User: The target is a DUF4145 domain-containing protein from Monodopsidaceae, possibly a single domain of it: MVKLGAAIAAIFKFLTSPTYAKNDYELAIKTSKDLEHLLEQEWGADGKGLHEKITWVQHSDSPLPDDLMRRMRFLATIRNKLIHDITYTRIEDRARFIETFERSKRELHAILVKRGKKPGPDCAIM

The starting binder is a nanobody: QVQLVESGGGLVQAEGSLRLSCLVSGDTSFDSFMGWYRQAPGKQREFVARINRSGIIDYADSVRGRFTISKDNSKKTLYLQMGSLQPEDTAVYYCRLSPYGAYWGQGTQVTVSS

Modelled complex:
């Protein structure tokens, strides 16, 4: 396991088995904000919330795989239900929610790693 | 406050070159998503080039191989070196920075004559 100091990049914190909030509202809000920030900073996504940022990337020059977008929209939908649906007060399957979030982050990072290894513009090796 | 000021636009003949600059000022780190976009008359604003936070550079297919995005962290300036310019590159070019949501510059006109 990689040891990190107190001022840590979110990526390393995620990979070192982070402690998740016990409150489901806090968990859903923080995980959505984390994905929003990642999409904004690495894909240039724009929009008011996670669904809107996913849609921005979907219509961009570098769309994400469909299954990855679907998993992130699942997370966004749960967060929105907690906020807006009076009858939805808990995440029914918290372990699945966390696993889906972690899987989504791992896949986003894997895409970035592959892109960082691509040859520069106008490369003939394609 | 974060402010972006583009410069370097102008009139240039086809096959010519220009370098656009975007000076970033204000209380922000210079490690956020940065990009260049353009809008030709009657068209939607379109992506040109970007450097993401991880330092990965991407280009629109229409400019790949002709344009080069770069930045100078010490000067807090983003650059777009444009070569082999064609009339279809005529547009207002905008710099974008995304520390919290998107900040845009005022735009600089690039006009490429035949």

Where do they meet?

Model: The site is largely helical. Binder F33 rests against target Q41, W43 and G44, while CDR3 runs past target E40, Q41 and G44. In CDR2, N52 and S54 hydrogen-bond to target E42, R50 pairs with target D61, and I56 lies against target L112, R115 and G116. Numbering is sequential along each chain, not by an antibody scheme.

All structures are modelled, and the effects on binding are predicted from them rather than measured. Each candidate builds on, and is compared with, the best design so far, called the reference.

User: Characterise the effect of N52T on binding.

Model: Very favourable: predicted binding improves greatly, and this becomes the reference. Threonine keeps a hydrogen bond and packing with target E42 but gives up asparagine's bond to that residue's backbone. Binder P99 settles against target E40, while a few contacts disappear, including the bond from binder G101 to target E40. A compact, branched side chain may fit better here, though the contacts alone don't explain so large a gain.

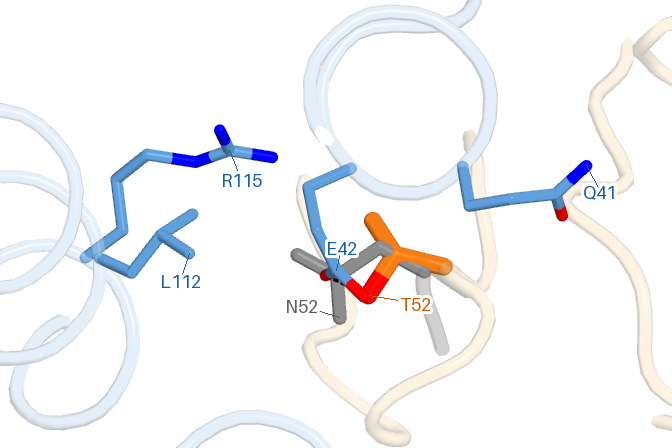
N52T is shown with the old side chain gray, the new one orange, and target Q41, E42, L112 and R115 blue. Only one of the repeated predictions is pictured each time, with dashes for its possible hydrogen bonds; the description keeps to bonds found in a majority of the models.

User: Consider F33A. Does it raise, lower or preserve binding?

Model: It lowers predicted binding sharply. In CDR1, F33 covers target Q41, W43 and G44 and bonds to Q41 through its backbone. With alanine, the binder has no reliable placement, which suggests that the ring supplies packing a methyl group cannot replace.

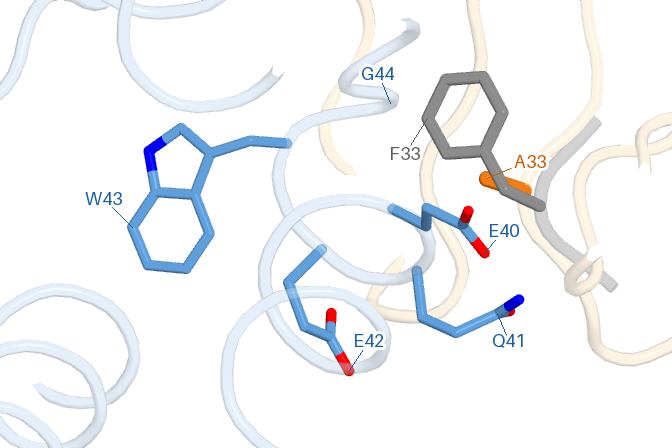
F33A is shown beside target E40 through G44.

User: Does F33D/R53P/S98T damage the interface?

Model: Yes, binding is expected to suffer badly, and no dependable pose emerges. Aspartate puts a charge where the ring packed. Proline may disturb the backbone pairing of binder R53 with target Q41, while binder S98 only grazed the target. Losing F33 could be enough, but the changes aren't separated.

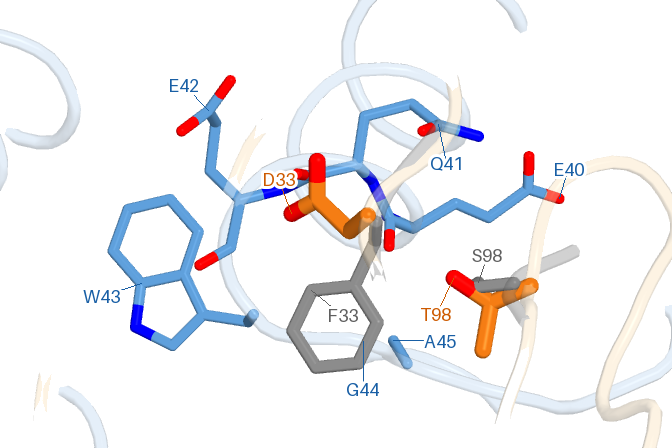
F33D and S98T are laid onto the earlier pose, near target E40 through A45.

User: Does F33K/P99R/Y100R reduce the binder's hold?

Model: Yes, the predicted hold is much reduced, and the binder's position becomes uncertain. Lysine replaces the ring, while arginines in CDR3 replace P99, which leaned on target E40, and Y100, which had no stable contact. The missing phenylalanine is again a plausible cause, so this says little about either arginine.

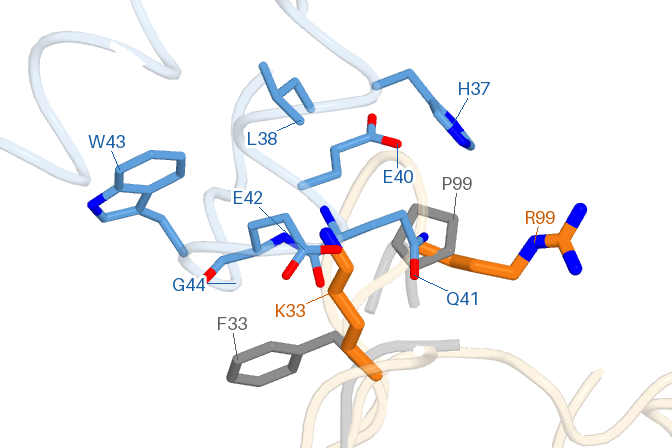
F33K and P99R are laid onto the earlier pose, near target H37, L38 and E40 through G44.

User: Is the effect of T28V on affinity positive, negative or null?

Model: Positive in the prediction, so T28V joins N52T in the reference. Neither residue at this CDR1 position makes lasting contact with the target. Elsewhere, binder R96 packs against target G44, and binder G101 regains its bond to target E40 as binder P99 eases away. Any influence is presumably indirect.

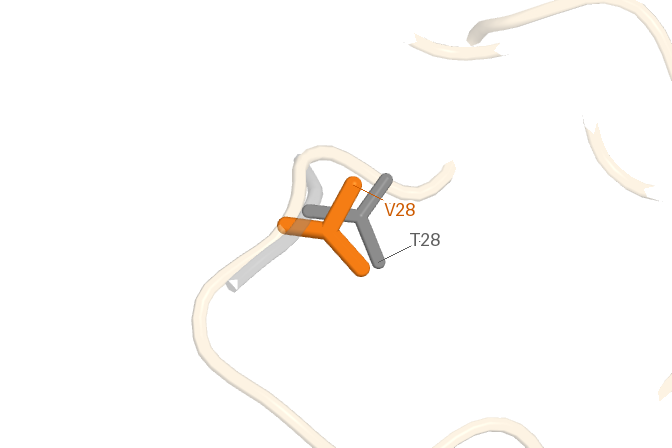
T28V is shown with no target residue close enough to draw.

User: For P99S, indicate the direction of any change in binding.

Model: No clear change is predicted, so the reference stands. Proline and serine both just brush target E40 and Q41. Binder Y100 gains a backbone hydrogen bond to target E40, without evident benefit.

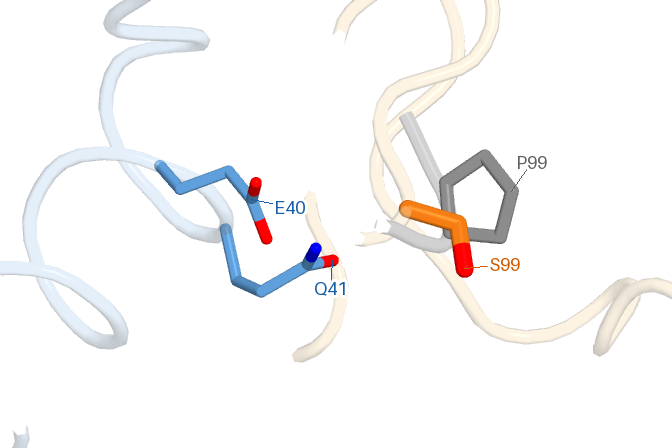
P99S is shown near target E40 and Q41, with the old binder laid onto the new pose.

User: How would you characterise the effect of R96K/P99S/Y100N?

Model: Favourable: computed binding improves, and all three CDR3 changes enter the reference. K96 keeps arginine's hydrogen bond to the target G44 backbone and trades packing there for a salt bridge with target D46. S99 stays peripheral, while N100 makes a backbone bond to target E40, which tyrosine only skimmed. The charge pair may help, and P99S alone was neutral, but no single change can take the credit.

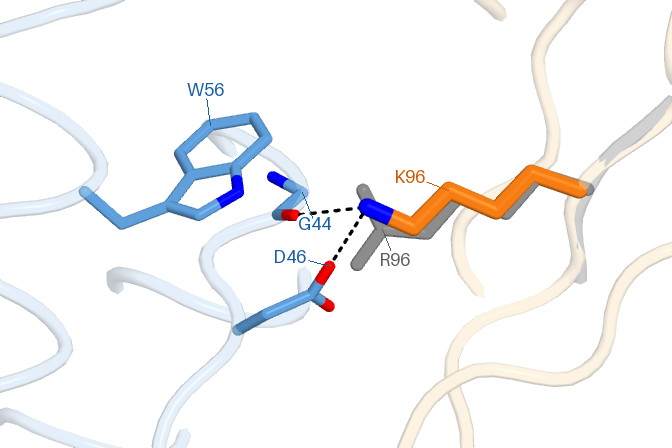
R96K is shown near target G44, D46 and W56, with the old binder laid onto the new pose.

User: Consider S54F. Is binding raised, lowered or preserved?

Model: It is predicted to be preserved, and the reference keeps serine. Phenylalanine loses the side-chain hydrogen bond to target E42, retains the backbone one, and spreads over target A10, I11, F14, L38, E42 and L112. Binder R53 also gains a backbone bond to target E42. The added hydrophobic packing may merely offset the lost polar contact.

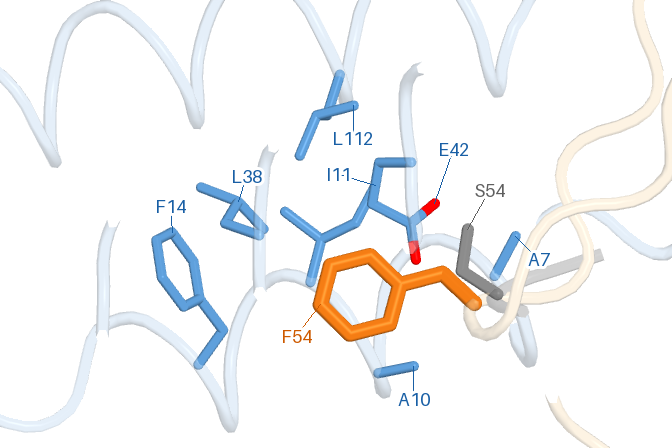
S54F is shown among target A7, A10, I11, F14, L38, E42 and L112.

User: Can you tell me whether F33A/K96R/N100S damages the interface?

Model: Yes, modelled binding suffers greatly. A33 keeps its contacts with target Q41 but no longer reaches target W43 or G44. Binder R50 exchanges its salt bridge with target D61 for a bond to the target W43 backbone. Binder R96 and S100 reproduce their predecessors' contacts, so suspicion falls on F33A, which was also harmful alone.

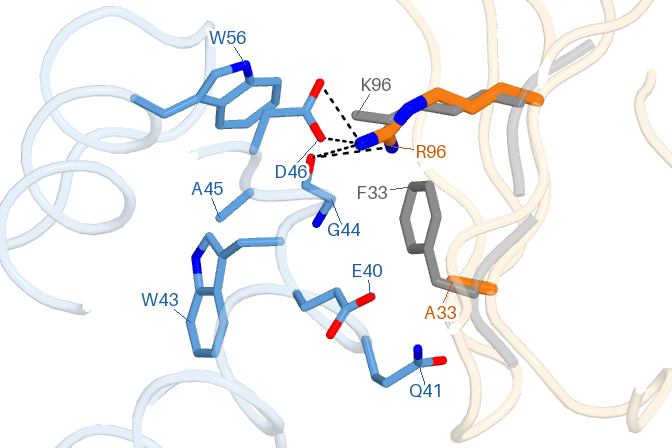
F33A and K96R are shown near target Q41, W43, G44, D46 and W56.

User: Does S54L loosen the hold on the target?

Model: No, the predicted hold is about the same, and the change isn't kept. Leucine retains the backbone bond to target E42 and replaces the hydroxyl's bond with packing against target I11 and E42. As with phenylalanine, there seems to be room for bulk but no net reward.

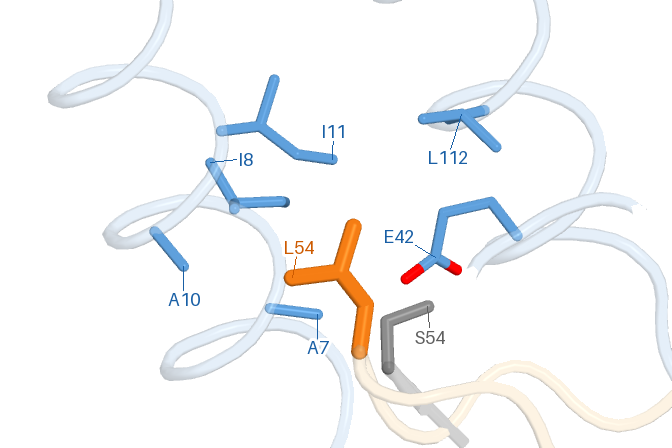
S54L is shown among target A7, I8, A10, I11, E42 and L112.

User: Is T52K/R53K/D58E positive, negative or null for affinity?

Model: Strongly negative, as computed, and the pose shifts. K52 bonds to the backbone of target E42 but brings positive charge near target R115. In the reference, binder D58 forms a salt bridge with that arginine, which the longer E58 hardly contacts. K53 preserves the contacts with target Q41. Poorer charge matching around target R115 may be responsible, though these CDR2 changes aren't isolated.

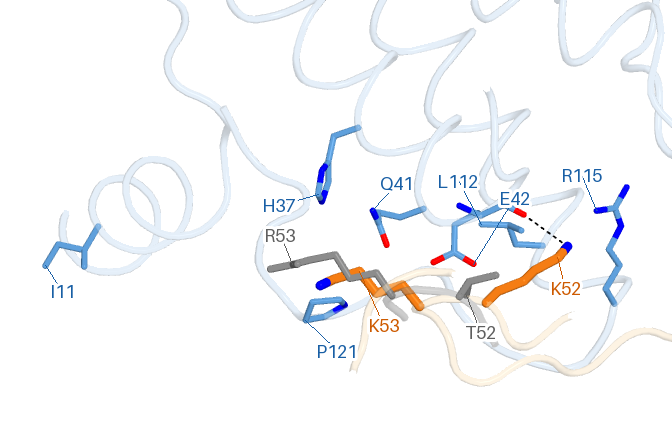
R53K and T52K are shown near target H37, Q41, E42, L112 and R115.

User: For R50K/D58N/S98H, which way does binding move?

Model: Steeply downward in the prediction, with no trustworthy pose. In the reference, R50 and D58 form salt bridges with target D61 and R115 respectively, and S98 sits against target E40 and Q41. Lysine alters one bridging group, asparagine neutralises the other, and histidine adds bulk. Any of these could contribute.

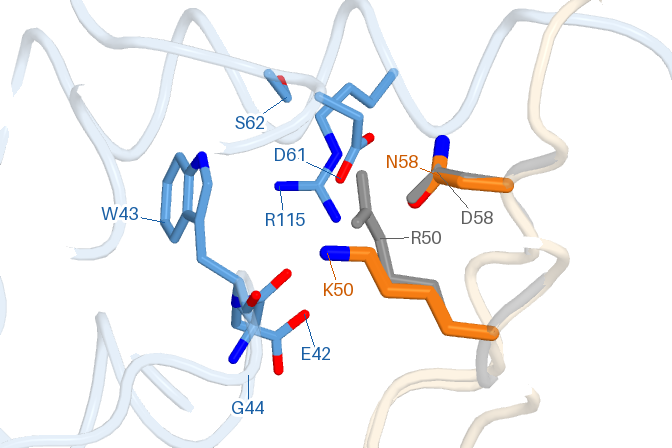
R50K and D58N are laid onto the earlier pose, near target W43, D61, S62 and R115.

User: Characterise the effect of N100R.

Model: Neutral: predicted binding is essentially unaltered, so N100 stays. Both residues bond to target E40 through their backbone, which may be why the side chain matters little. Binder I56 gains contact with target L4, to no clear advantage.

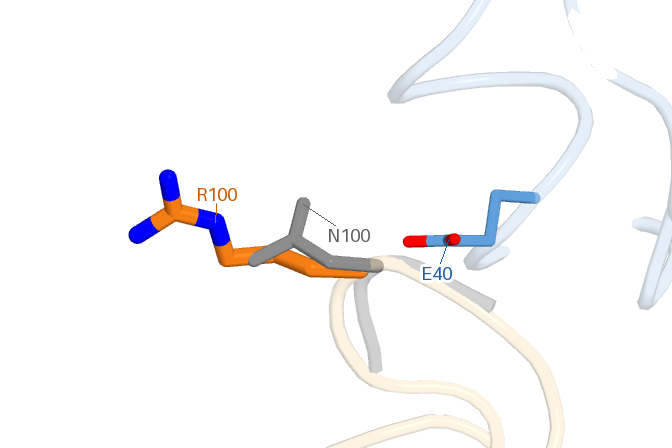
N100R is shown beside target E40.

User: Does S98I raise, lower or preserve binding?

Model: It lowers predicted binding. Isoleucine keeps serine's contacts with target E40 and Q41 and adds packing against target G44, but binder N100 and G101 lose their backbone bonds to target E40. The larger side chain may push this part of CDR3 out of position.

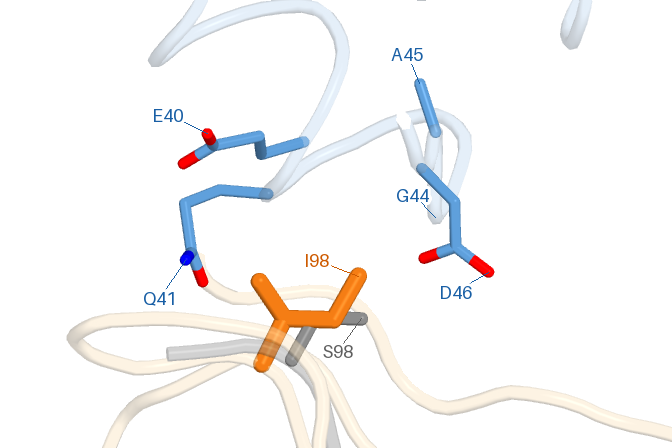
S98I is shown near target E40, Q41, G44, A45 and D46.

User: Would T52Y damage the interface?

Model: Yes, binding is expected to suffer severely. Tyrosine lies against target E42 and R115 but lacks threonine's hydrogen bond to E42. The binder shifts, separating its I56 from target L112 and breaking the salt bridge between its D58 and target R115. The ring is probably too large for this position.

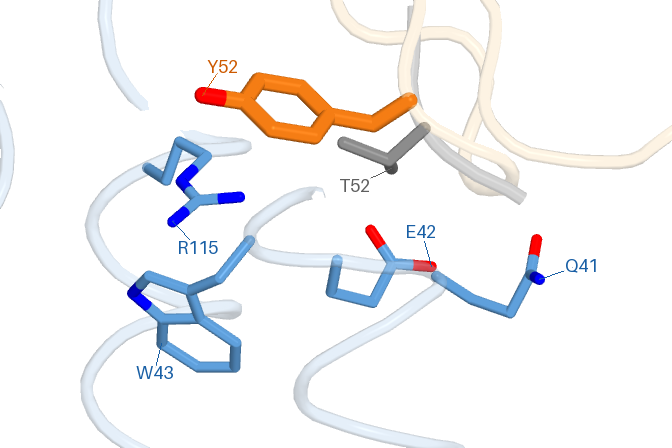
T52Y is shown near target Q41, E42, W43 and R115.

User: Does D58R reduce how well the binder holds on?

Model: Yes, the modelled hold is far weaker. Reversing the charge removes the salt bridge with target R115. Arginine instead forms a salt bridge with target D61 and bonds to its backbone, but the pose moves and binder I56 leaves target L112. The new charge pair apparently cannot make up for the original arrangement.

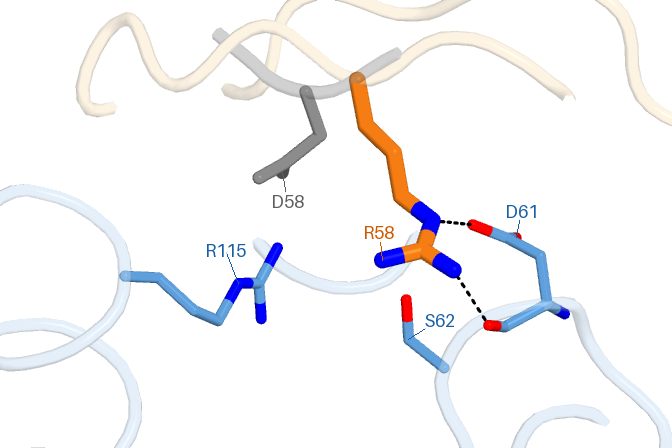
D58R is shown near target D61, S62 and R115.

User: Is the effect of F33I/T52N/S99Y positive, negative or null?

Model: Strongly negative for predicted affinity, with no convincing placement. This candidate removes the ring lying on target Q41, W43 and G44, undoes the favourable threonine beside target E40's neighbour E42, and enlarges the peripheral binder S99. The first two changes are the likelier causes, but their shares are unknown.

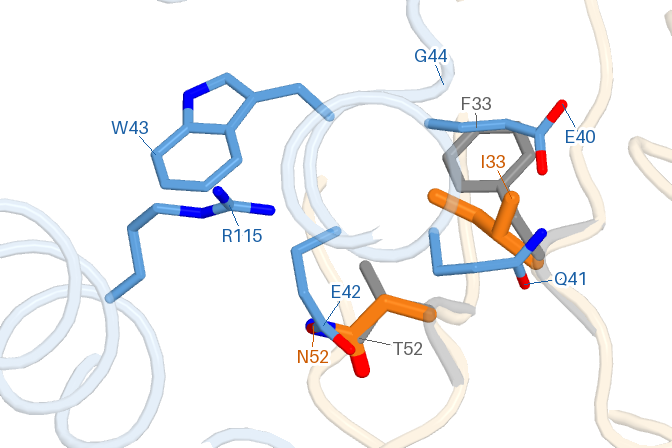
F33I and T52N are laid onto the earlier pose, near target E40 through G44 and R115.

User: Which design comes out best overall?

Model: The reference carrying T28V/N52T/R96K/P99S/Y100N, which has a confidently modelled interface and is predicted to bind far better than the start: QVQLVESGGGLVQAEGSLRLSCLVSGDVSFDSFMGWYRQAPGKQREFVARITRSGIIDYADSVRGRFTISKDNSKKTLYLQMGSLQPEDTAVYYCKLSSNGAYWGQGTQVTVSS

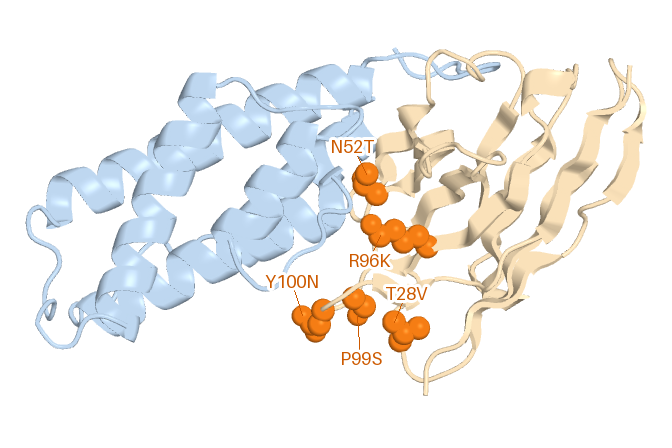
The final complex is shown with the target pale blue, the binder pale orange, and side chains that differ from the start as orange spheres.

User: What does this target want from a binder?

Model: The predictions favour phenylalanine at binder position 33, covering target Q41, W43 and G44, and a compact threonine at 52, bonding to target E42. Around them, they favour complementary charges: binder D58 with target R115, binder R50 with target D61, and binder K96 with target D46, although positions 50 and 96 are only changed in combinations. Binder I56 supplies hydrophobic packing, and a small serine at 98 appears to let the CDR3 backbone reach target E40. Valine at binder position 28 helps without steady contact.

Binder positions 54, 99 and 100 tolerate the single changes tried, but extra contacts there bring no predicted gain on their own. The predictions argue against removing the ring at 33, placing a large side chain at 52, adding bulk at 98, or reversing the charge at 58.